Designing a minibinder for a deazaflavin-dependent oxidoreductase

The target is a nitroreductase family deazaflavin-dependent oxidoreductase from Anaerolineae.

Target sequence: MEDRSEIPFLYLTTTGWKSGQPHQIEIWFTALEDCFYIIAERGEKTHWVQNVRRQPAITFRVGEQMFKGTARMVEAEQEPQLHRQIQALSEAKYGWGDGLVVELKPKQKV

The starting binder has 80 residues: NNKAKKEAKKKFRESVRARAAKLVKMAKNGTITKKQAILMLITLLRQYIFETRDDPDGDPEEDYQLIIIIILLIIYLLLQ

Predicted starting complex, target first:
């Protein structure tokens, strides 16, 4: 986990809300404390955001480590400090950080 | 409204192109390594393809052009 700044992407597996089938995406991410954060530029129109809304239980991989965990939205009005931190981390890592912030909280290493 | 949906898709393509250009700029100015930029560009490309596959409001010719641009940016970085 300590070397996460050099890993450029995370693999997120969600359950398709229409199909019920697993969908894996490769996506930019940042880490803060014990959690991982991803950003959807298209917000609620984003397919994986819709999947997460319906089924917050997800699996994701960072480097060689697989996790089971939960996803939740980080709203700027409710968590302004965290939201600003994540946008700043993403801006530093990728030159971009504008969009809907989603927290991936690991519950179990797989 | 078909016009609004097409304009939204156009803006999305423009945003993705800008994000790709920013990664190349960051690699050239030393903010990130060339290797990191290439990997991030590959991820951006895969995300774009995933987000736009099977989209009835898409524009396959414009999508193809954007994909080629990102691939050319990756090749540019590899040749530096």
């Amino acid at each position: 986990m300590e070397d996460r700044s050099e890993i450029p992407f995370l693999y997120l597996t969600t359950t398709g809300w229409k199909s019920g089938q697993p969908h894996q995406i490769e996506i930019w991410f940042t880490a803060l404390e014990d959690c991982f954060y991803i950003i959807a530029e298209r917000g609620e129109k984003t397919h994986w955001v819709q999947n997460v809304r319906r089924q917050p239980a997800i699996t994701f991989r960072v480097g060689e480590q697989m996790f089971k965990g939960t996803a939740r939205m980080v709203e700027a009005e409710q968590e302004p400090q965290l939201h600003r931190q994540i946008q700043a981390l993403s801006e530093a890592k990728y030159g971009w950080g504008d969009g809907l912030v989603v927290e991936l909280k690991p519950k179990q290493k797989v | 409204n078909n016009k609004a949906k097409k304009e939204a898709k156009k803006k999305f393509r423009e945003s993705v192109r800008a994000r790709a250009a920013k990664l190349v700029k960051m690699a050239k100015n030393g903010t990130i390594t060339k290797k990191q930029a290439i990997l991030m560009l590959i991820t951006l490309l895969r995300q774009y393809i995933f987000e736009t596959r099977d989209d009835p409001d898409g524009d396959p010719e414009e999508d193809y052009q954007l994909i080629i641009i990102i691939i050319l940016l990756i090749i540019y970085l590899l040749l530096q």

The target's site spans strand residues I25 to I27, helical residues E6, W48 and E91 to Y94, and loop residues P8, F9, W28, E41, R42, K45, T46, G95 and W96.

All structures and outcomes here are computed, not measured, with each effect judged by comparing predicted interfaces. Every round mutates the running best, initially the starting binder, which has no reliable predicted position on the target.

1. If L23D/L39M were made, would predicted binding suffer? Result: Yes, it would. The mutations put a charge in the binder's first helix and a more flexible side chain in its second. Neither version docks reliably, so contacts cannot explain the decline.

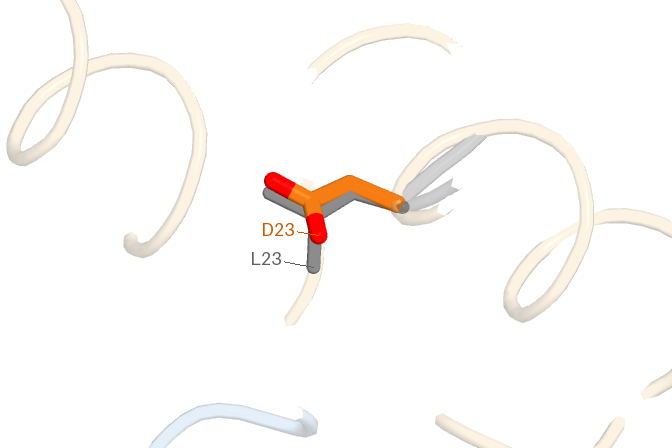
L23D, with the old binder laid onto the new pose, the old side chain gray and the new one orange; no target residue (blue in these close-ups) is near enough to draw. Here and below, any dashes link polar atoms that lie close in one sampled model; the text goes by what most predictions agree on, which may be fewer bonds.

2. Would A8E/F50A strengthen the binder's modelled grip? Result: Yes, greatly, and this becomes the running best. The binder now docks, with E8 in its first helix forming salt bridges to target R42 and K45. A50, in the second helix, makes no lasting target contact. An acid suits that basic loop, but removing the bulky phenylalanine may matter too.

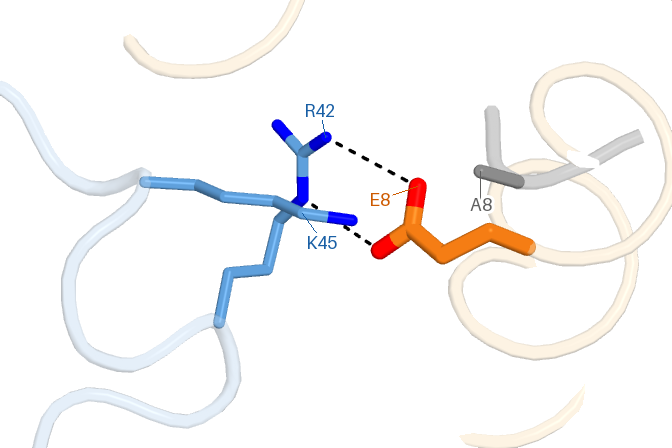
A8E with target R42 and K45.

3. Does R19V/L39Y/Q47L give the target a stronger predicted partner? Result: No, a far weaker one, with no reliable pose. Binder R19 had lain against target W28 and W96 while pairing with E41, and binder Q47 had hydrogen-bonded to the backbone of target E26. Valine and leucine cannot supply those polar links, and tyrosine may crowd target P8, where binder L39 rested.

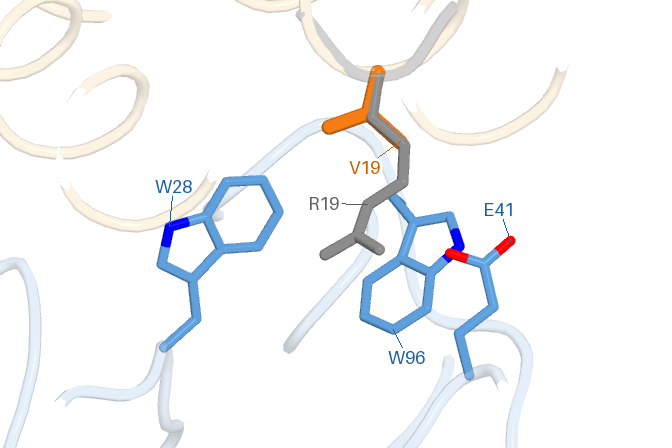
R19V, laid onto the earlier pose, with target W28, E41 and W96.

4. Suppose L23V/E51K were present. Would this be a poorer binder in the prediction? Result: Yes, much poorer, and its placement becomes uncertain. Valine may fall short of target W28 and Y94, which binder L23 touched. Lysine brings a positive charge to where binder E51 met target R42, probably causing repulsion.

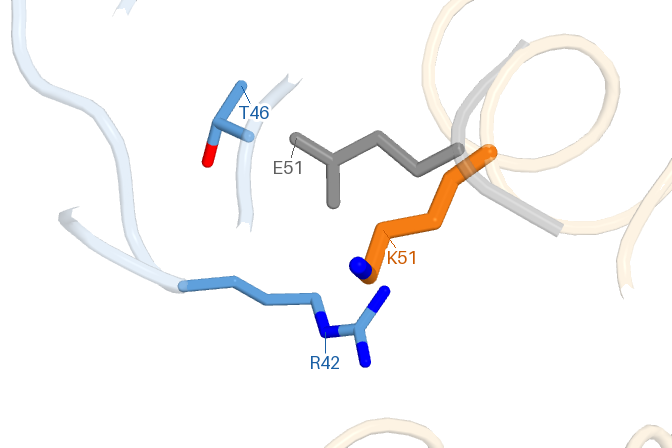
E51K, laid onto the earlier pose, with target R42 and T46.

5. Does F12V/L39Y/R46E reduce predicted affinity? Result: Yes, sharply, leaving no dependable pose. The binder gives up the ring that lay against target E41 and R42 and enlarges its contact residue at target P8. Its R46, formerly salt-bridged to target E26, becomes an acid that would likely repel that partner.

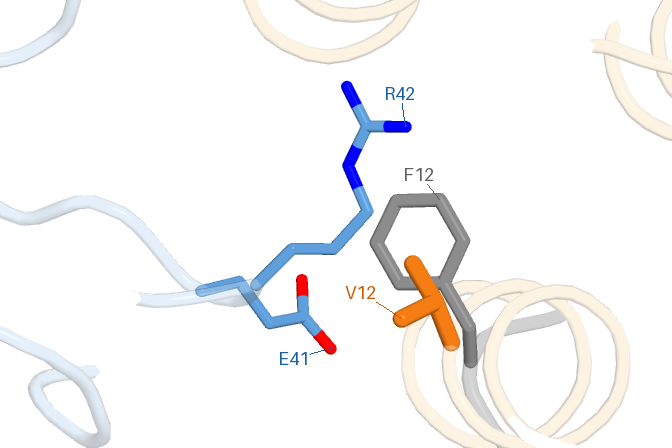
F12V with target E41 and R42.

6. If K9R/I32L/T43R were made, would modelled binding suffer? Result: Yes, badly, with no settled pose. Binder T43 had nestled among target F9, E26, I27 and W28, hydrogen-bonding to E26, and arginine is plausibly too large there. Binder position 9 stays positive near target R42, while the binder's loop residue I32 had only grazed target K93.

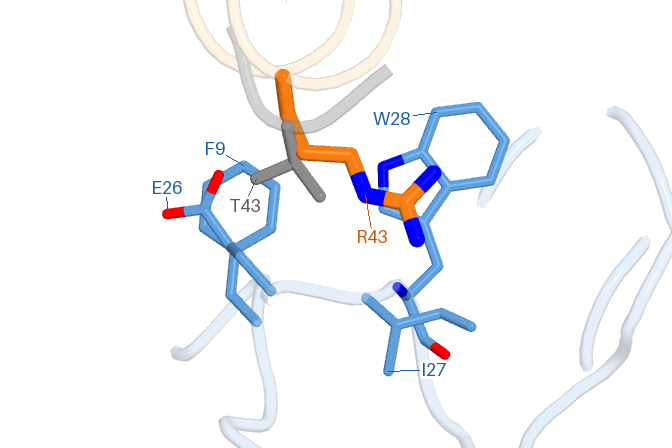
T43R with target F9, E26, I27 and W28.

7. Would F12K/K22L tighten the predicted grip? Result: No, it weakens it greatly, and docking becomes unreliable. Lysine replaces the binder's ring with a positive charge beside target R42, a likely mismatch. Binder K22 had rested on target G95, and leucine's share of the loss is unclear.

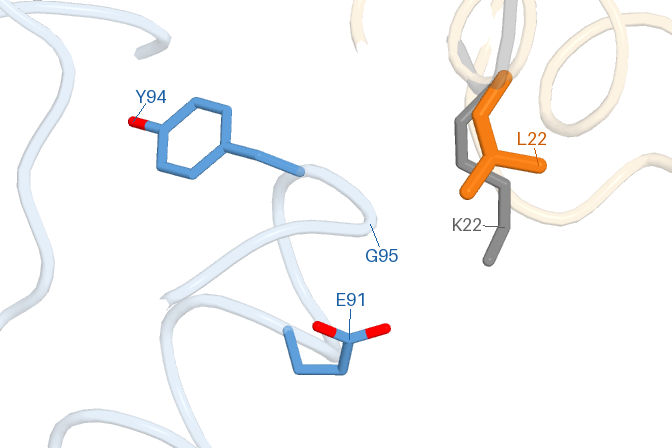
K22L, laid onto the earlier pose, with target E91, Y94 and G95.

8. Does M40Y/E51L offer the target a stronger partner in the model? Result: No, a weaker one. Binder Y40 keeps methionine's contacts with target P8, W28 and Y94, including the backbone hydrogen bond to W28, and adds K93. Binder E8 also gains packing against target K45. However, binder L51 loses touch with target R42, which may outweigh these additions.

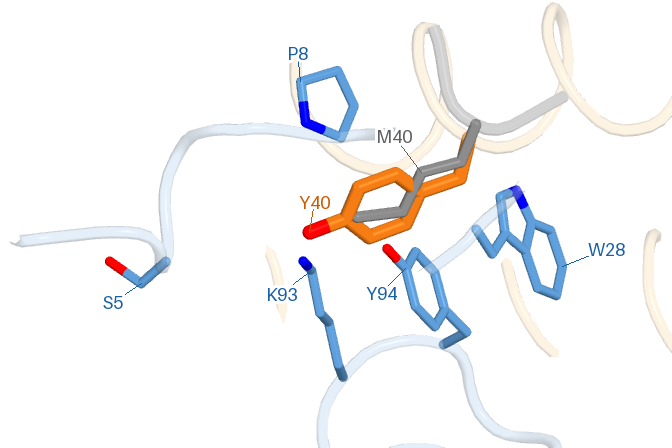
M40Y with target P8, W28, K93 and Y94.

9. Suppose V16R/R19V were present. Would predicted binding be poorer? Result: Yes, far poorer, with no clear docking position. Binder V16 had only brushed target E41. Moving the arginine there, about a turn along the helix, apparently cannot replace R19's salt bridge and its contact with the target's tryptophans.

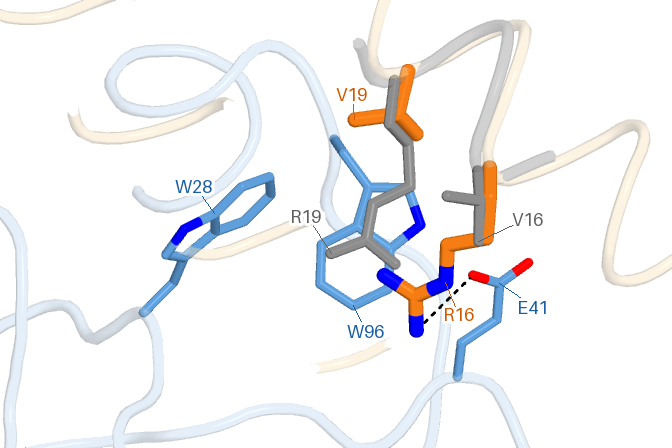
V16R/R19V with target W28, E41 and W96.

10. Does K9E/K22H lower the computed affinity? Result: Yes, steeply, and the pose is no longer dependable. Replacing binder K9 with an acid might seem helpful near target R42, so the contacts do not readily explain this. The cost could lie in that mutation or in losing binder K22's fit against target G95.

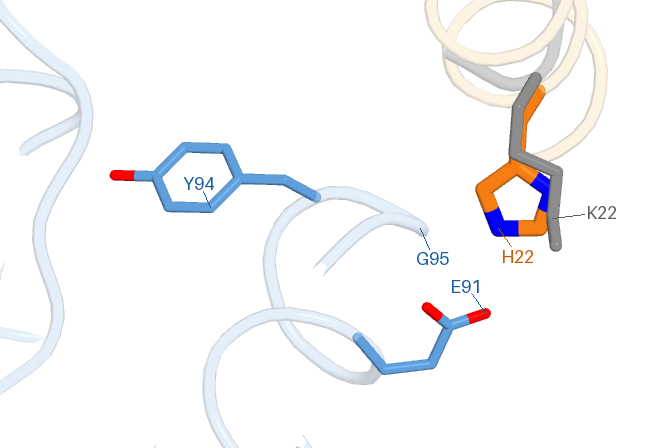
K22H with target E91, Y94 and G95.

11. If F12L/R19E/E51K were made, would predicted binding suffer? Result: Yes, severely, with no reliable placement. The charge reversals would set binder E19 against target E41 and binder K51 against target R42, both probably repulsive. Binder position 12 stays hydrophobic but loses its flat ring.

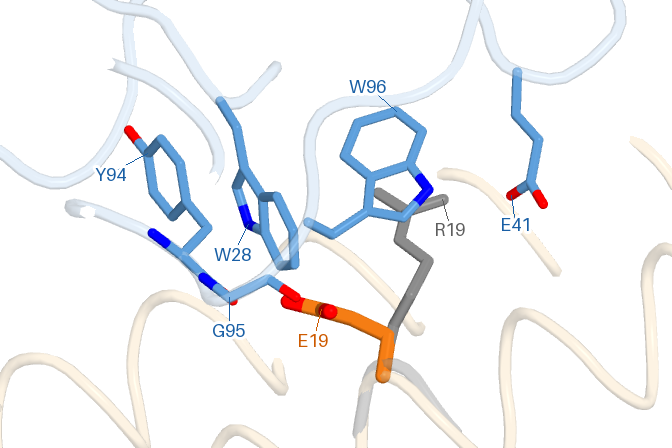
R19E, laid onto the earlier pose, with target W28, E41 and W96.

12. Would K9A/F12Y/R46K strengthen the modelled grip? Result: Yes, it does, and this becomes the running best. Binder A9 removes a positive charge near target R42, Y12 keeps a ring against target E41 and R42, and K46 retains the salt bridge to target E26 while packing against it. Binder E51 gains a backbone hydrogen bond with target R42 and contact with T46, and binder D55 now pairs with target R42. Less repulsion may help these acids engage, though no mutation can be credited alone.

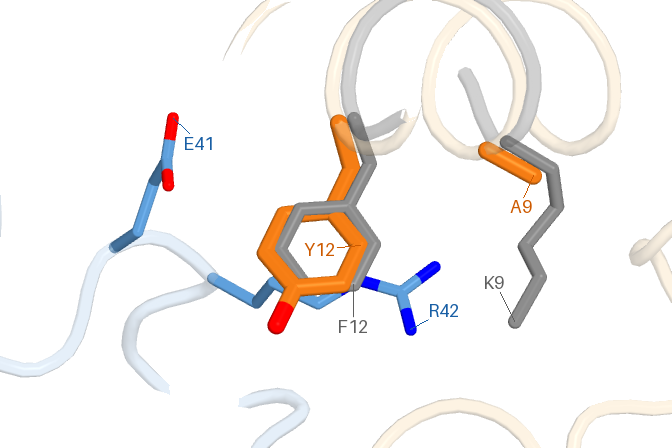
K9A/F12Y with target E41 and R42.

13. Does N1G/Y12R/K46N give the target a stronger predicted partner? Result: No, a much weaker one. Binder R12 puts a like charge beside target R42, which loses its links to binder E8 and E51. Binder N46 hardly reaches target E26, and position 1 has no lasting contact either way. A new salt bridge from binder K22 to target E91 apparently cannot compensate.

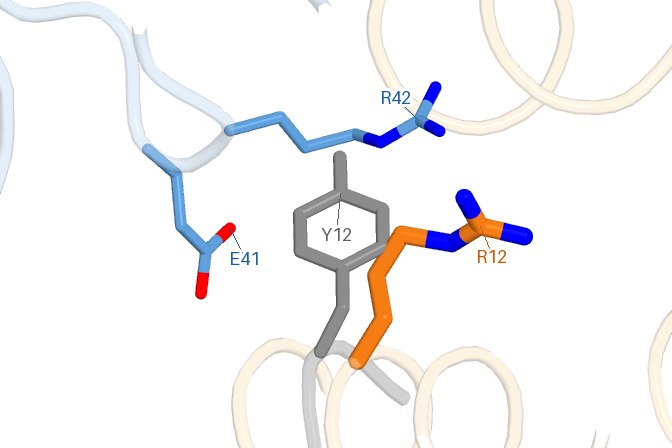
Y12R with target E41 and R42.

14. Suppose R19T/I32L were present. Would the binder be poorer in the model? Result: Yes, far poorer, with docking uncertain. Threonine has neither arginine's reach across target W28 and W96 nor its charge for E41. That seems the likelier cause, since binder I32 only skimmed target K93, although I32L is not tested alone.

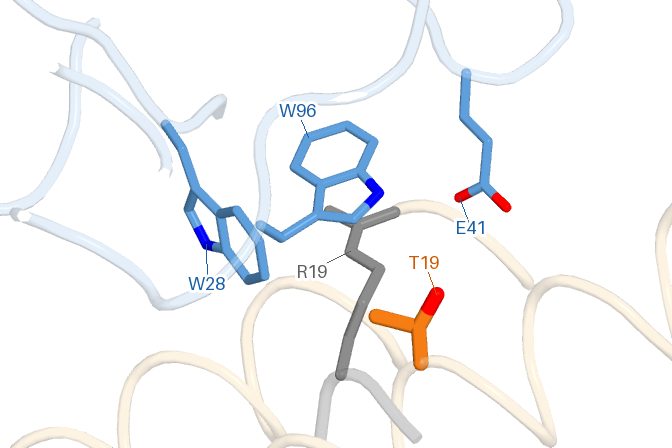
R19T with target W28, E41 and W96.

15. Does L39Q/M40I reduce predicted affinity? Result: Yes, greatly. Binder Q39 still meets target P8, but I40 loses that contact while keeping target W28 and Y94. Binder Q47 also loses its hydrogen bond to target E26's backbone, though K22 gains a salt bridge to target E91. A polar residue at 39 and a shorter, branched one at 40 may fit this hydrophobic patch poorly.

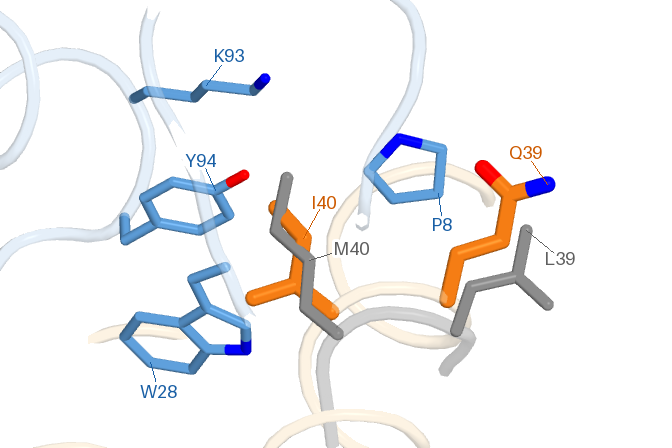
L39Q/M40I with target P8, W28, K93 and Y94.

16. If Y12E/R19Y/K22Y were made, would computed binding suffer? Result: Yes, heavily, and no trustworthy pose remains. Binder position 12 trades its ring for an acid near target E41, and tyrosine at 19 cannot form the salt bridge to that residue. A ring at binder position 22 may also be awkward against target G95.

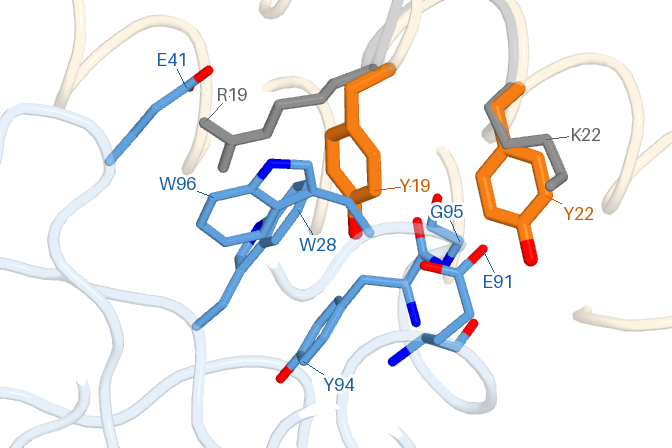
R19Y/K22Y, laid onto the earlier pose, with target W28, E41, G95 and W96.

17. Would K46F/E51D/D57L strengthen the predicted grip? Result: No, it weakens it. Binder F46 touches target E26 but cannot pair with its charge. The shorter binder D51 keeps packing and a backbone hydrogen bond with target R42, but loses the salt bridge and its hold on target T46. Binder loop positions 57 and 55 both lose salt bridges to target K45, and binder M26 leaves target G95. The lost charge pairs plausibly explain the decline.

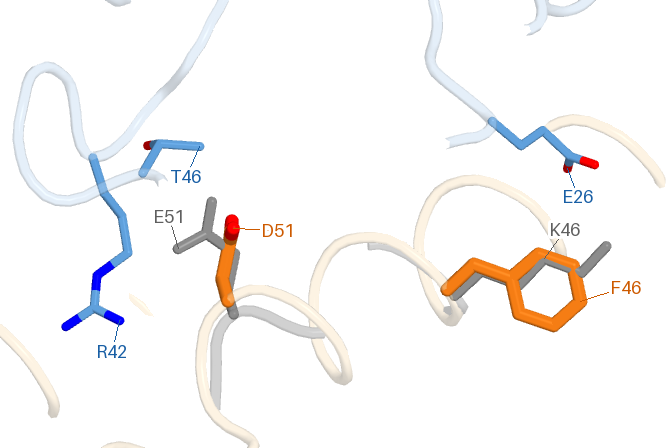
K46F/E51D with target E26, R42 and T46.

18. Does L23K/M40V/D55E give the target a stronger modelled partner? Result: No, a far weaker one, without a reliable pose. The binder's hydrophobic contact with target W28 and Y94 probably suffers from a charge at 23 and a smaller side chain at 40. Binder E55 keeps the charge that paired with target R42 and K45, but lengthens its reach.

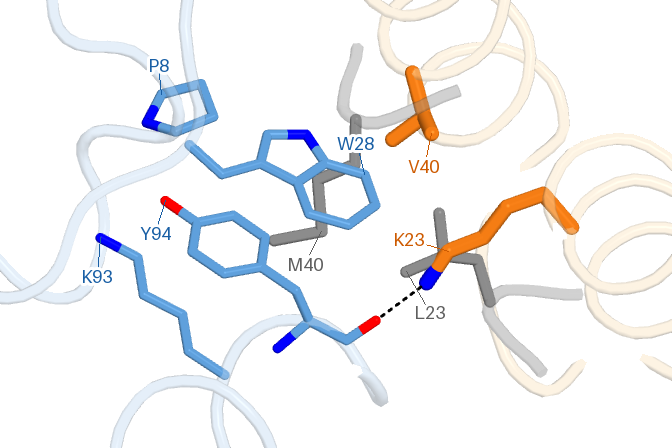
L23K/M40V with target P8, W28, K93 and Y94.

The overall best comes from round 12 and carries A8E/K9A/F12Y/R46K/F50A. It is predicted to bind far better than the start, with a confidently modelled interface.

Final sequence: NNKAKKEEAKKYRESVRARAAKLVKMAKNGTITKKQAILMLITLLKQYIAETRDDPDGDPEEDYQLIIIIILLIIYLLLQ

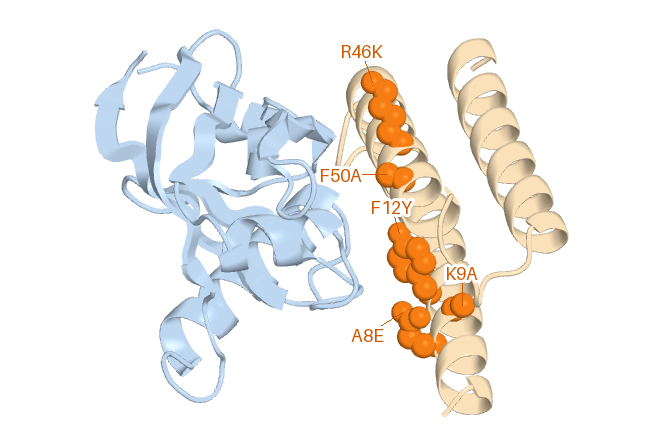
The final complex, with the target pale blue, the binder pale orange and side chains that differ from the start shown as orange spheres.

What does this target want from a binder? Since mutations always come in groups, preferences at single positions are inferences. The predictions favor acids facing target R42 and K45, supplied by binder E8, E51, D55 and D57, with a small neutral residue at binder position 9 and an aromatic ring at 12. They favor binder R19 spanning target W28, W96 and E41, with binder S15 also hydrogen-bonding to E41.

Around target P8, W28, Y94 and G95, they favor the binder's hydrophobic L23, M26, L39, M40 and L44, with K22 lying against target G95. Along the target's strand at E26 and I27, they favor a compact T43, a hydrogen-bonding Q47 and a positive residue at binder position 46.

The predictions argue against positive charges near target R42, replacing binder R19, bulk at binder position 43, and shortening or charging the side chains that cover target W28 and Y94.